Q: An aspartate lies on a strand beside aromatic side chains at this site on a bacterial BrnT family toxin. What does such a surface ask of a nanobody?

The target is: MKPPRQIFEFDAAKAASNLEKHGVSFAEAMTVFDDALSSTLPDDQRSNDELRFITVGMSSRQRLLFVVYTDTVSSIRIIGARLATATERKQYEET

The starting binder is: EVQLVESGGGLVQAGGSLRLSCAASGFTSRKGVMTWYRQAPGKEREWVAAISYNGTASYADSVKGRFTISRDNSKNTVYLQMNSLKPEDTAVYYCNVRGNLRGLGLVSYWGQGTQVTVSS

Predicted starting complex, target first:
Amino acid sequence: MKPPRQIFEFDAAKAASNLEKHGVSFAEAMTVFDDALSSTLPDDQRSNDELRFITVGMSSRQRLLFVVYTDTVSSIRIIGARLATATERKQYEET
Amino acid sequence: EVQLVESGGGLVQAGGSLRLSCAASGFTSRKGVMTWYRQAPGKEREWVAAISYNGTASYADSVKGRFTISRDNSKNTVYLQMNSLKPEDTAVYYCNVRGNLRGLGLVSYWGQGTQVTVSS
Repeated sequence: MKPPRQIFEFDAAKAASNLEKHGVSFAEAMTVFDDALSSTLPDDQRSNDELRFITVGMSSRQRLLFVVYTDTVSSIRIIGARLATATERKQYEET
Repeated sequence: EVQLVESGGGLVQAGGSLRLSCAASGFTSRKGVMTWYRQAPGKEREWVAAISYNGTASYADSVKGRFTISRDNSKNTVYLQMNSLKPEDTAVYYCNVRGNLRGLGLVSYWGQGTQVTVSS
């Protein structure tokens, strides 16, 4: 039996800004969570006690992405997304 | 099936120490994160410390310098060493795993919780 599907949310203005800055839509970012080879790390750059997560995974457009998000009670909130760096790609490929 | 079993909770005097364990079974998530959360009566559940399978750790400000998260990959177990405990640390402590599980996408599983009580 499959667990319930995750519900994604995001701020439309942040999604537009992210697309302009990084060339990555949040719609594409959400597809990395279908990559069985993806990895997830805690984001240690927070100073206000909000736990954020980073998932590095392959998108539906065959690009390796670095996606920042946090959990809410009922959903995953996408905060940002960009292409993975060369170092992050090496770490992804070592699995 | 995925199971997370917390242990090591108990009653301790302020200033004391406890070590919590979270043993995972049925879970082979590649590069996932195991996180300790806690919930005091009447409060919302809050994160405490998180560690990735490759050892990257993060801590909530309220526990930095007092708590240490670590893992033993051979036992698929994560530990939370809690030192200099305060009455404010009294809560049920829950272990959580988040990661991509084959065929299911990004998933999250919770343990049953272990009670920590710090008396003044």

A: Mutations offer clues, though all structures and binding effects here are computed, with none tested experimentally. Numbering runs sequentially along each chain, without an antibody scheme. Each variant is compared with the baseline, the best design so far.

Q: Binder Val33 in CDR1 contacts target Thr40, Leu41, Pro42 and Phe53, while Asn100 in CDR3 hydrogen-bonds to the target backbone at Phe33 and Asp35. How do Val33Ile and Asn100Ile affect the bound state?

A: It is predicted to be essentially unaltered, so the baseline stays. Ile33 keeps the same partners, and Ile100 rests against target Phe33, perhaps offsetting the lost hydrogen bonds.

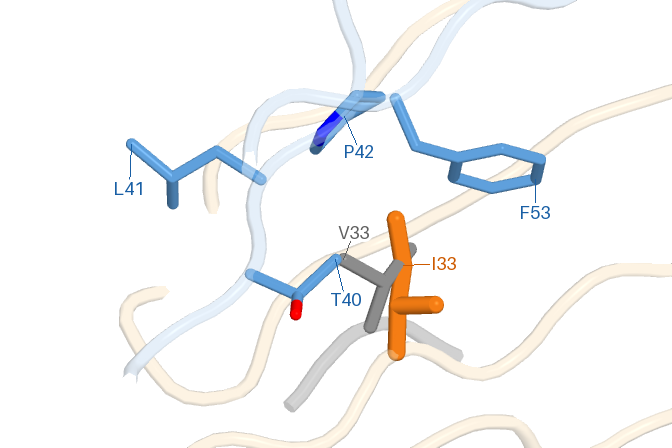
Val33Ile, old side chain gray and new orange, with target Thr40, Leu41, Pro42 and Phe53 in blue. The close-ups each come from a single predicted structure, whose polar contacts are dashed; some don't hold up in repeat predictions, and the text doesn't count them.

Q: In CDR3, Arg98 touches target Phe53 and forms a salt bridge with that strand aspartate, Asp71. What's the verdict on Arg98Ser?

A: Indifferent: no real predicted change, and it isn't kept. Ser98 hydrogen-bonds to target Asp71, suggesting the salt bridge is replaceable.

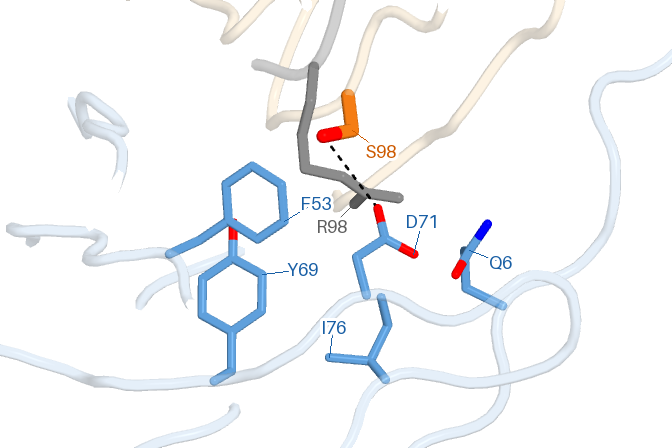
Arg98Ser with target Phe53, Tyr69 and Asp71.

Q: Gly32 in CDR1 grazes target Thr40, and Asn54 in CDR2 grazes target Leu41. Do Gly32His and Asn54Leu make association less stable?

A: No, modeled association becomes far more stable, and both enter the baseline. His32 remains peripheral, Leu54 meets target Gln91, and binder Tyr53 gains target Ser39. Added packing may help, but neither mutation can be credited alone.

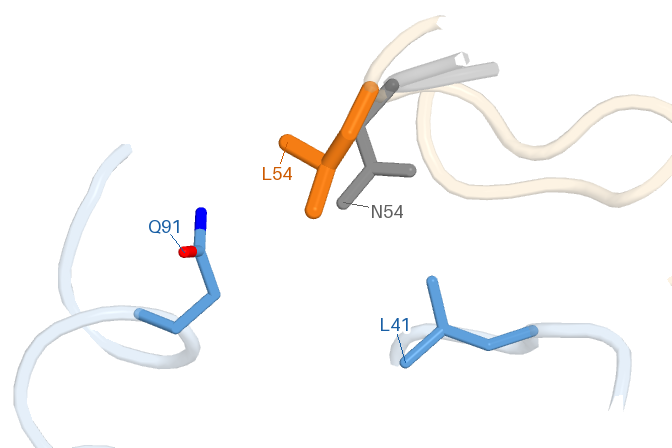
Asn54Leu with target Leu41 and Gln91.

Q: Binder Arg98 now contacts target Thr40, Phe53, Tyr69 and Asp71, while its neighbor Gly99 skims Thr40. How do Arg98Asn and Gly99Tyr affect the favorability of binding?

A: It goes down in the prediction, so both are dropped. Asn98 hydrogen-bonds to target Gln6 and Asp71, Tyr99 finds no steady partner, and packing around target Pro42 thins. Lost nonpolar contact may be responsible.

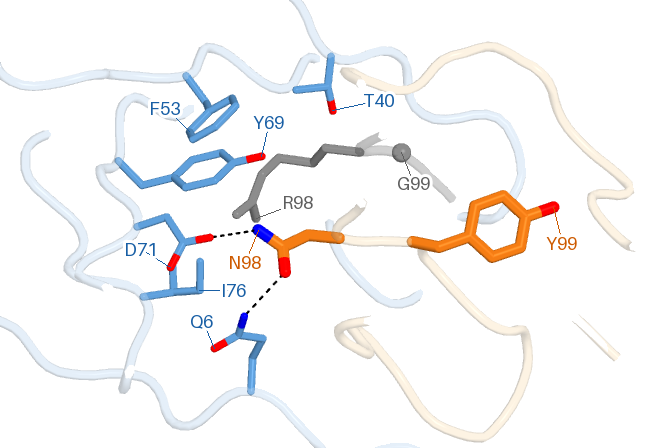
Arg98Asn and Gly99Tyr with target Gln6, Thr40 and Asp71.

Q: Ala57 in CDR2 brushes target Asp44, and Tyr109 in CDR3 brushes the target's N-terminus. Are Ala57Thr and Tyr109Phe bad news for binding?

A: No, the predicted news is neutral, and the baseline stands. Thr57 still only brushes Asp44 and Phe109 makes no lasting contact, so both seem marginal here.

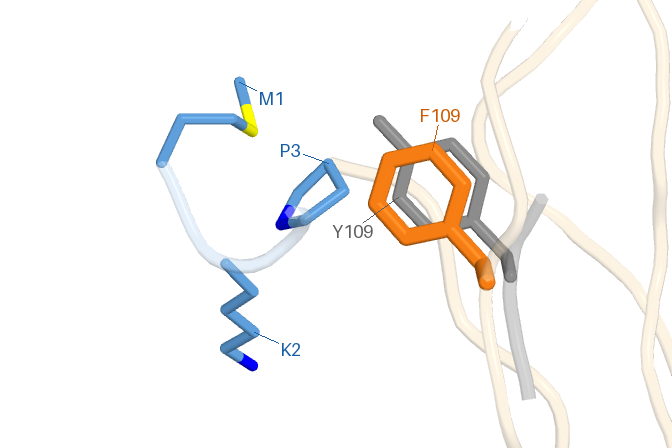
Tyr109Phe with target Met1, Lys2 and Pro3.

Q: Ser108 in CDR3 lightly touches target Pro3. Will Ser108Val let the binder engage more strongly?

A: No, far less strongly in the model, so serine stays. Val108 just reaches target Gln6, and the contacts don't explain so large a loss.

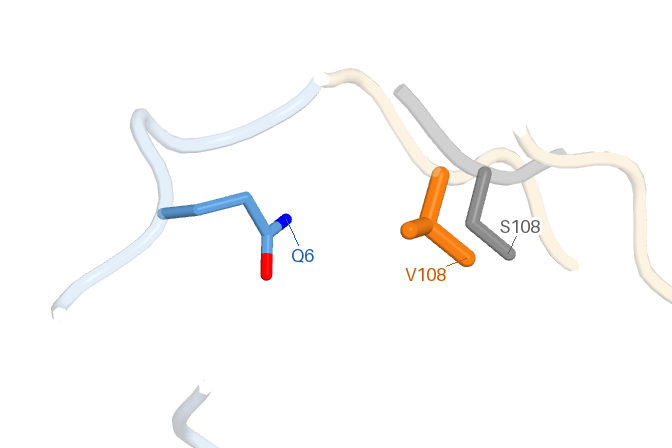
Ser108Val with target Gln6.

Q: Ser58 in CDR2 hydrogen-bonds to target Asp44. What does Ser58Ile do to the bound state?

A: It is predicted to be stabilized, and Ile58 joins the baseline. It lies against target Pro42 and Asp44. Covering the nonpolar proline ring plausibly outweighs losing the serine's hydrogen bond and that from binder Trp47 to target Asp49.

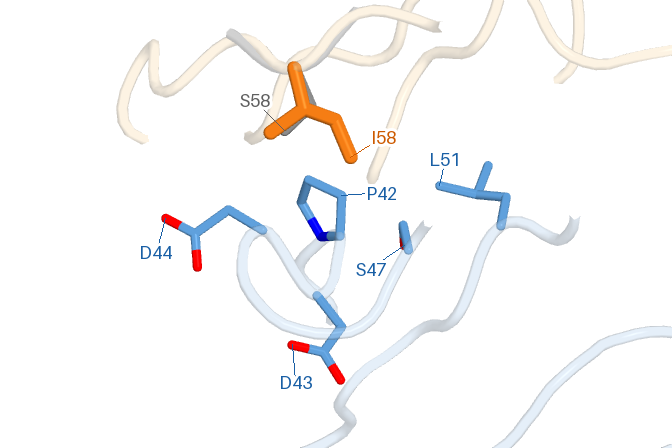
Ser58Ile with target Pro42 and Asp44.

Q: Binder Arg98 still lies across target Thr40, Phe53 and Tyr69, pairing with Asp71. What's the verdict on Arg98Glu?

A: Unfavorable: much weaker predicted binding, so it is discarded. No reliable arrangement of the complex emerges, but repulsion between glutamate and target Asp71 is a likely cause.

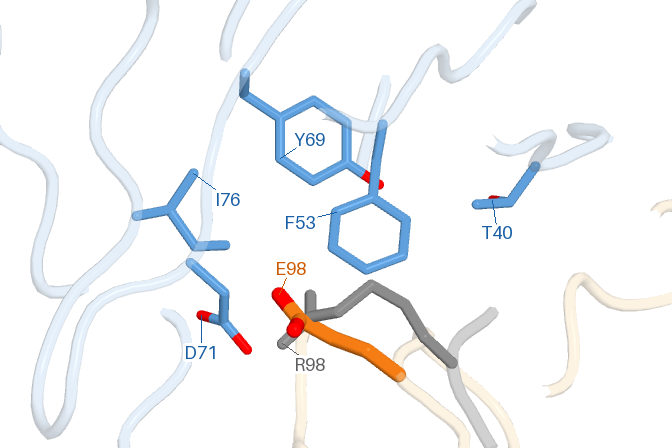
Arg98Glu overlaid on the baseline pose, with target Phe53, Tyr69 and Asp71.

Q: Binder Asn100 bonds to the target backbone at Phe33 and Asp35. Leu106, also in CDR3, contacts target Phe33 and Tyr69 and shares a backbone hydrogen bond with Phe33. Do Asn100Lys and Leu106Tyr make association less stable?

A: Yes, far less stable by prediction, and neither is kept. Lys100 touches target Asp35 and Ala36, while Tyr106 hydrogen-bonds to target Gln6, Tyr69 and Asp71. These may be poor replacements for the original backbone bonds.

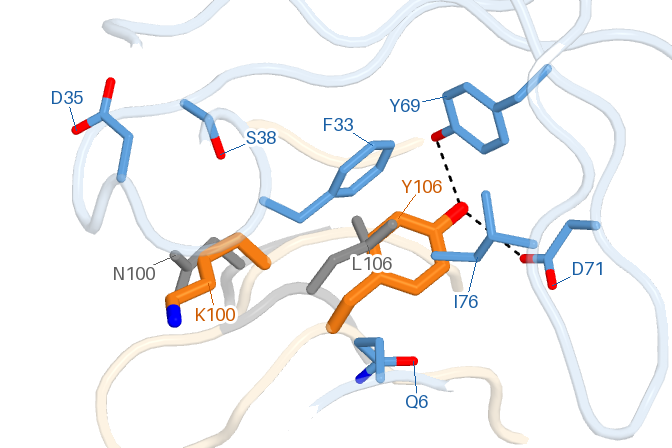
Asn100Lys and Leu106Tyr with target Phe33, Asp35, Tyr69 and Asp71.

Q: Binder Leu106 sits against target Phe33 and Tyr69, while binder Ser108 currently lacks a steady partner. How do Leu106Arg and Ser108Asn affect the favorability of binding?

A: Computed favorability falls sharply, so the baseline holds. Arg106 contacts target Phe33, Tyr69 and Ile76 but loses the backbone bond, and Asn108 skims target Asp71. Charge may suit this hydrophobic patch poorly, though replacing Ser108 could also be responsible.

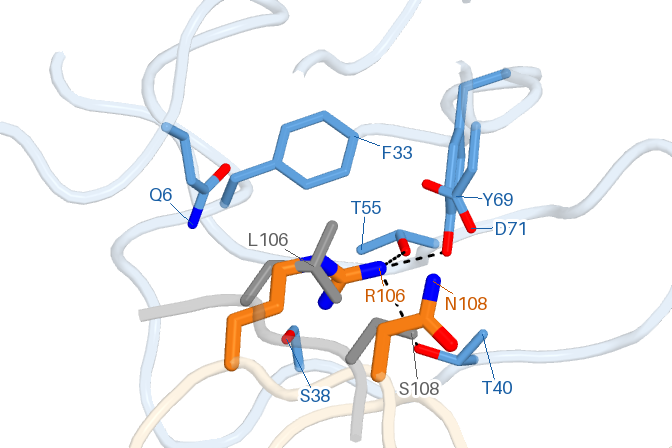
Leu106Arg and Ser108Asn with target Phe33, Tyr69 and Asp71.

Q: Tyr53 in CDR2 leans on target Ser39 and Leu41. Is Tyr53Arg bad news?

A: Yes, predicted binding suffers greatly, so tyrosine stays. Arg53 hydrogen-bonds to Ser39 but leaves Leu41, and binder Lys31 loses its backbone pairing with target Thr40. The ring may help seat the binder along that strand.

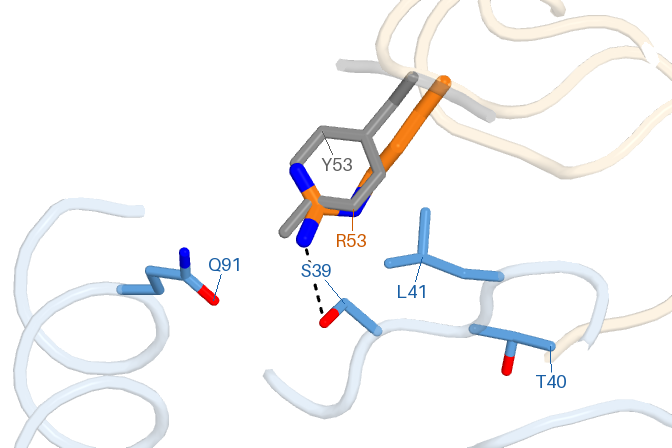
Tyr53Arg with target Ser39, Thr40 and Leu41.

Q: Binder Val33 nestles among target Thr40, Leu41, Pro42 and Phe53. Will Val33Pro strengthen engagement?

A: No, modeled engagement is weaker, and valine stays. Pro33 retains only Thr40 and Phe53, so its constrained ring probably fills the space less well.

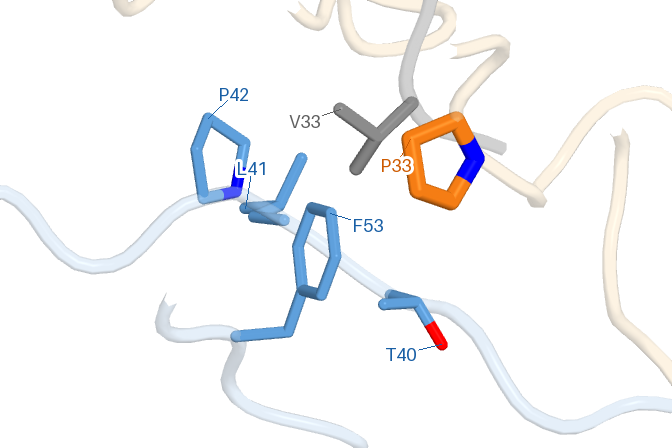
Val33Pro with target Thr40, Leu41, Pro42 and Phe53.

Q: Binder Val33, Ser52 in CDR2 and Ile58 all touch target Pro42. How do Val33Asn, Ser52Glu and Ile58Val affect the bound state?

A: It is predicted to be greatly destabilized, and all are dropped. The binder's placement is uncertain, so new contacts are unknown. Polar and charged groups may be costly to bury around that proline.

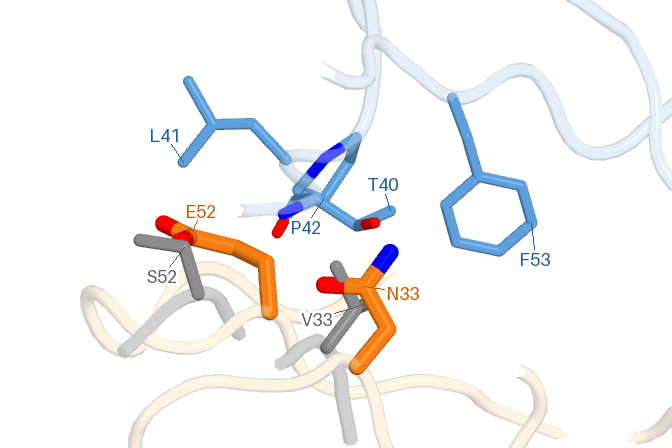
Val33Asn and Ser52Glu with target Leu41, Pro42 and Phe53.

Q: Thr35 in CDR1 contacts target Leu51. What's the verdict on Thr35Tyr?

A: Unfavorable: far weaker computed binding, so threonine remains. Tyr35 reaches target Phe53, the binder shifts, and its Val33 and Ala50 lose target Pro42. The ring is probably too bulky here.

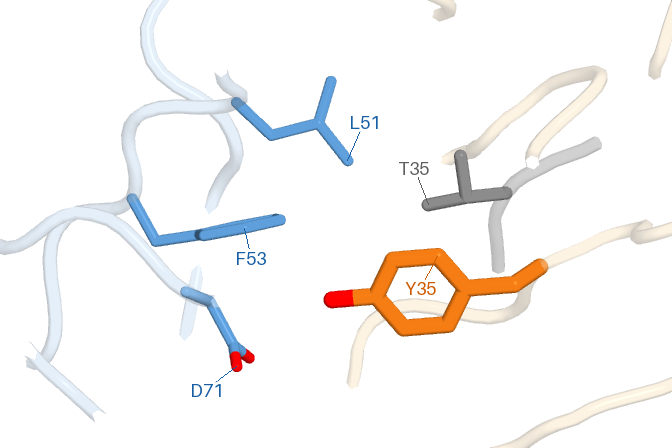
Thr35Tyr with target Leu51, Phe53 and Asp71.

Q: Binder Ser52 touches target Pro42, Tyr59 in CDR2 has no steady partner, and binder Arg98 spans target Thr40, Phe53, Tyr69 and Asp71. Do Ser52Val, Tyr59Asp and Arg98Leu make association less stable?

A: No, predicted association becomes more stable, and all enter the baseline. Val52 keeps Pro42, and Asp59 remains unengaged. Leu98 preserves the packing without the salt bridge, while binder Ser108 now hydrogen-bonds to target Asp71. Nonpolar side chains plausibly suit these surfaces, though no mutation's share is isolated.

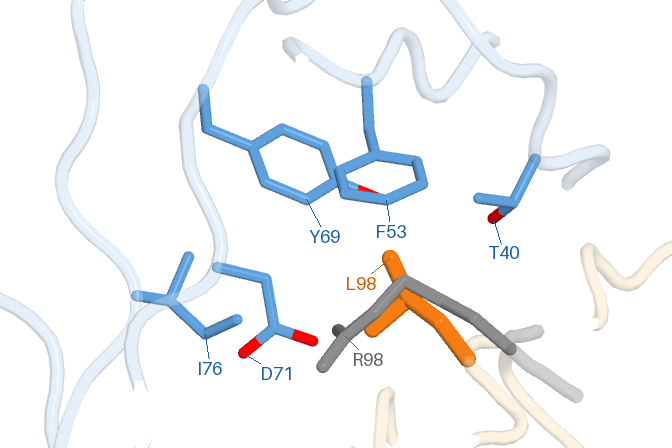
Arg98Leu with target Thr40, Phe53, Tyr69 and Asp71.

Q: With binder Ser108 bonded to target Asp71, how does Ser108Pro affect the favorability of binding?

A: It drops steeply in the prediction, and serine stays. No dependable pose emerges, but proline lacks the hydroxyl and restricts the backbone, and either could matter.

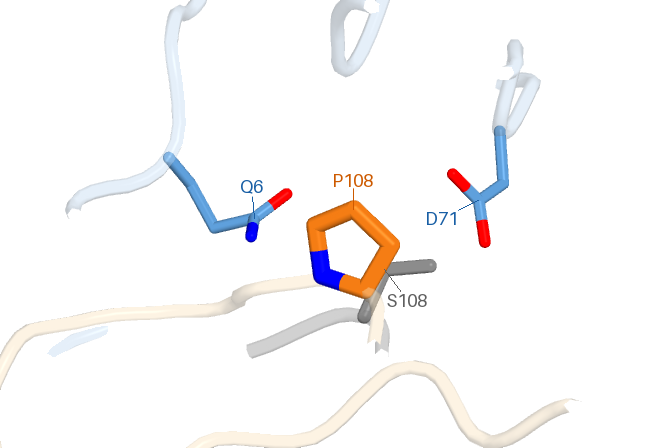
Ser108Pro overlaid on the baseline pose, with target Gln6 and Asp71.

Q: Which design comes out best overall?

A: The one carrying Gly32His, Ser52Val, Asn54Leu, Ser58Ile, Tyr59Asp and Arg98Leu. It is predicted to bind far better than the start, with a confidently modeled interface.

Its sequence is: EVQLVESGGGLVQAGGSLRLSCAASGFTSRKHVMTWYRQAPGKEREWVAAIVYLGTAIDADSVKGRFTISRDNSKNTVYLQMNSLKPEDTAVYYCNVLGNLRGLGLVSYWGQGTQVTVSS

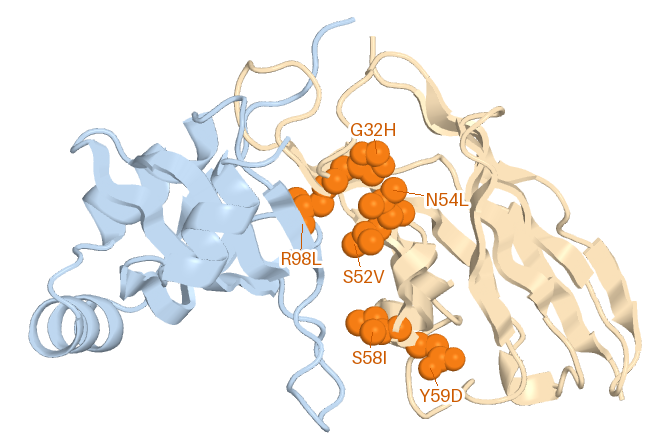
The final complex, target pale blue and binder pale orange, with mutated side chains as orange spheres.

Q: So what does this target want from a binder?

A: The predictions favor aliphatic side chains on its nonpolar surfaces: binder Val33, Val52 and Ile58 around target Pro42, binder Leu98 against target Phe53 and Tyr69, and binder Leu106 against target Phe33, Tyr69 and Ile76. Binder Lys31, Trp47 and Asn100 hydrogen-bond to the target backbone, and a small serine at 108 meets target Asp71. The predictions also favor keeping binder Tyr53 and taking His32 and Leu54 together.

In the binder, they disfavor negative charge at 98, bulk at 35, arginine at 53, proline at 33 and replacing Ser108. Adding charge at 52, 100 or 106 also looks risky, though that evidence comes only from combined mutations.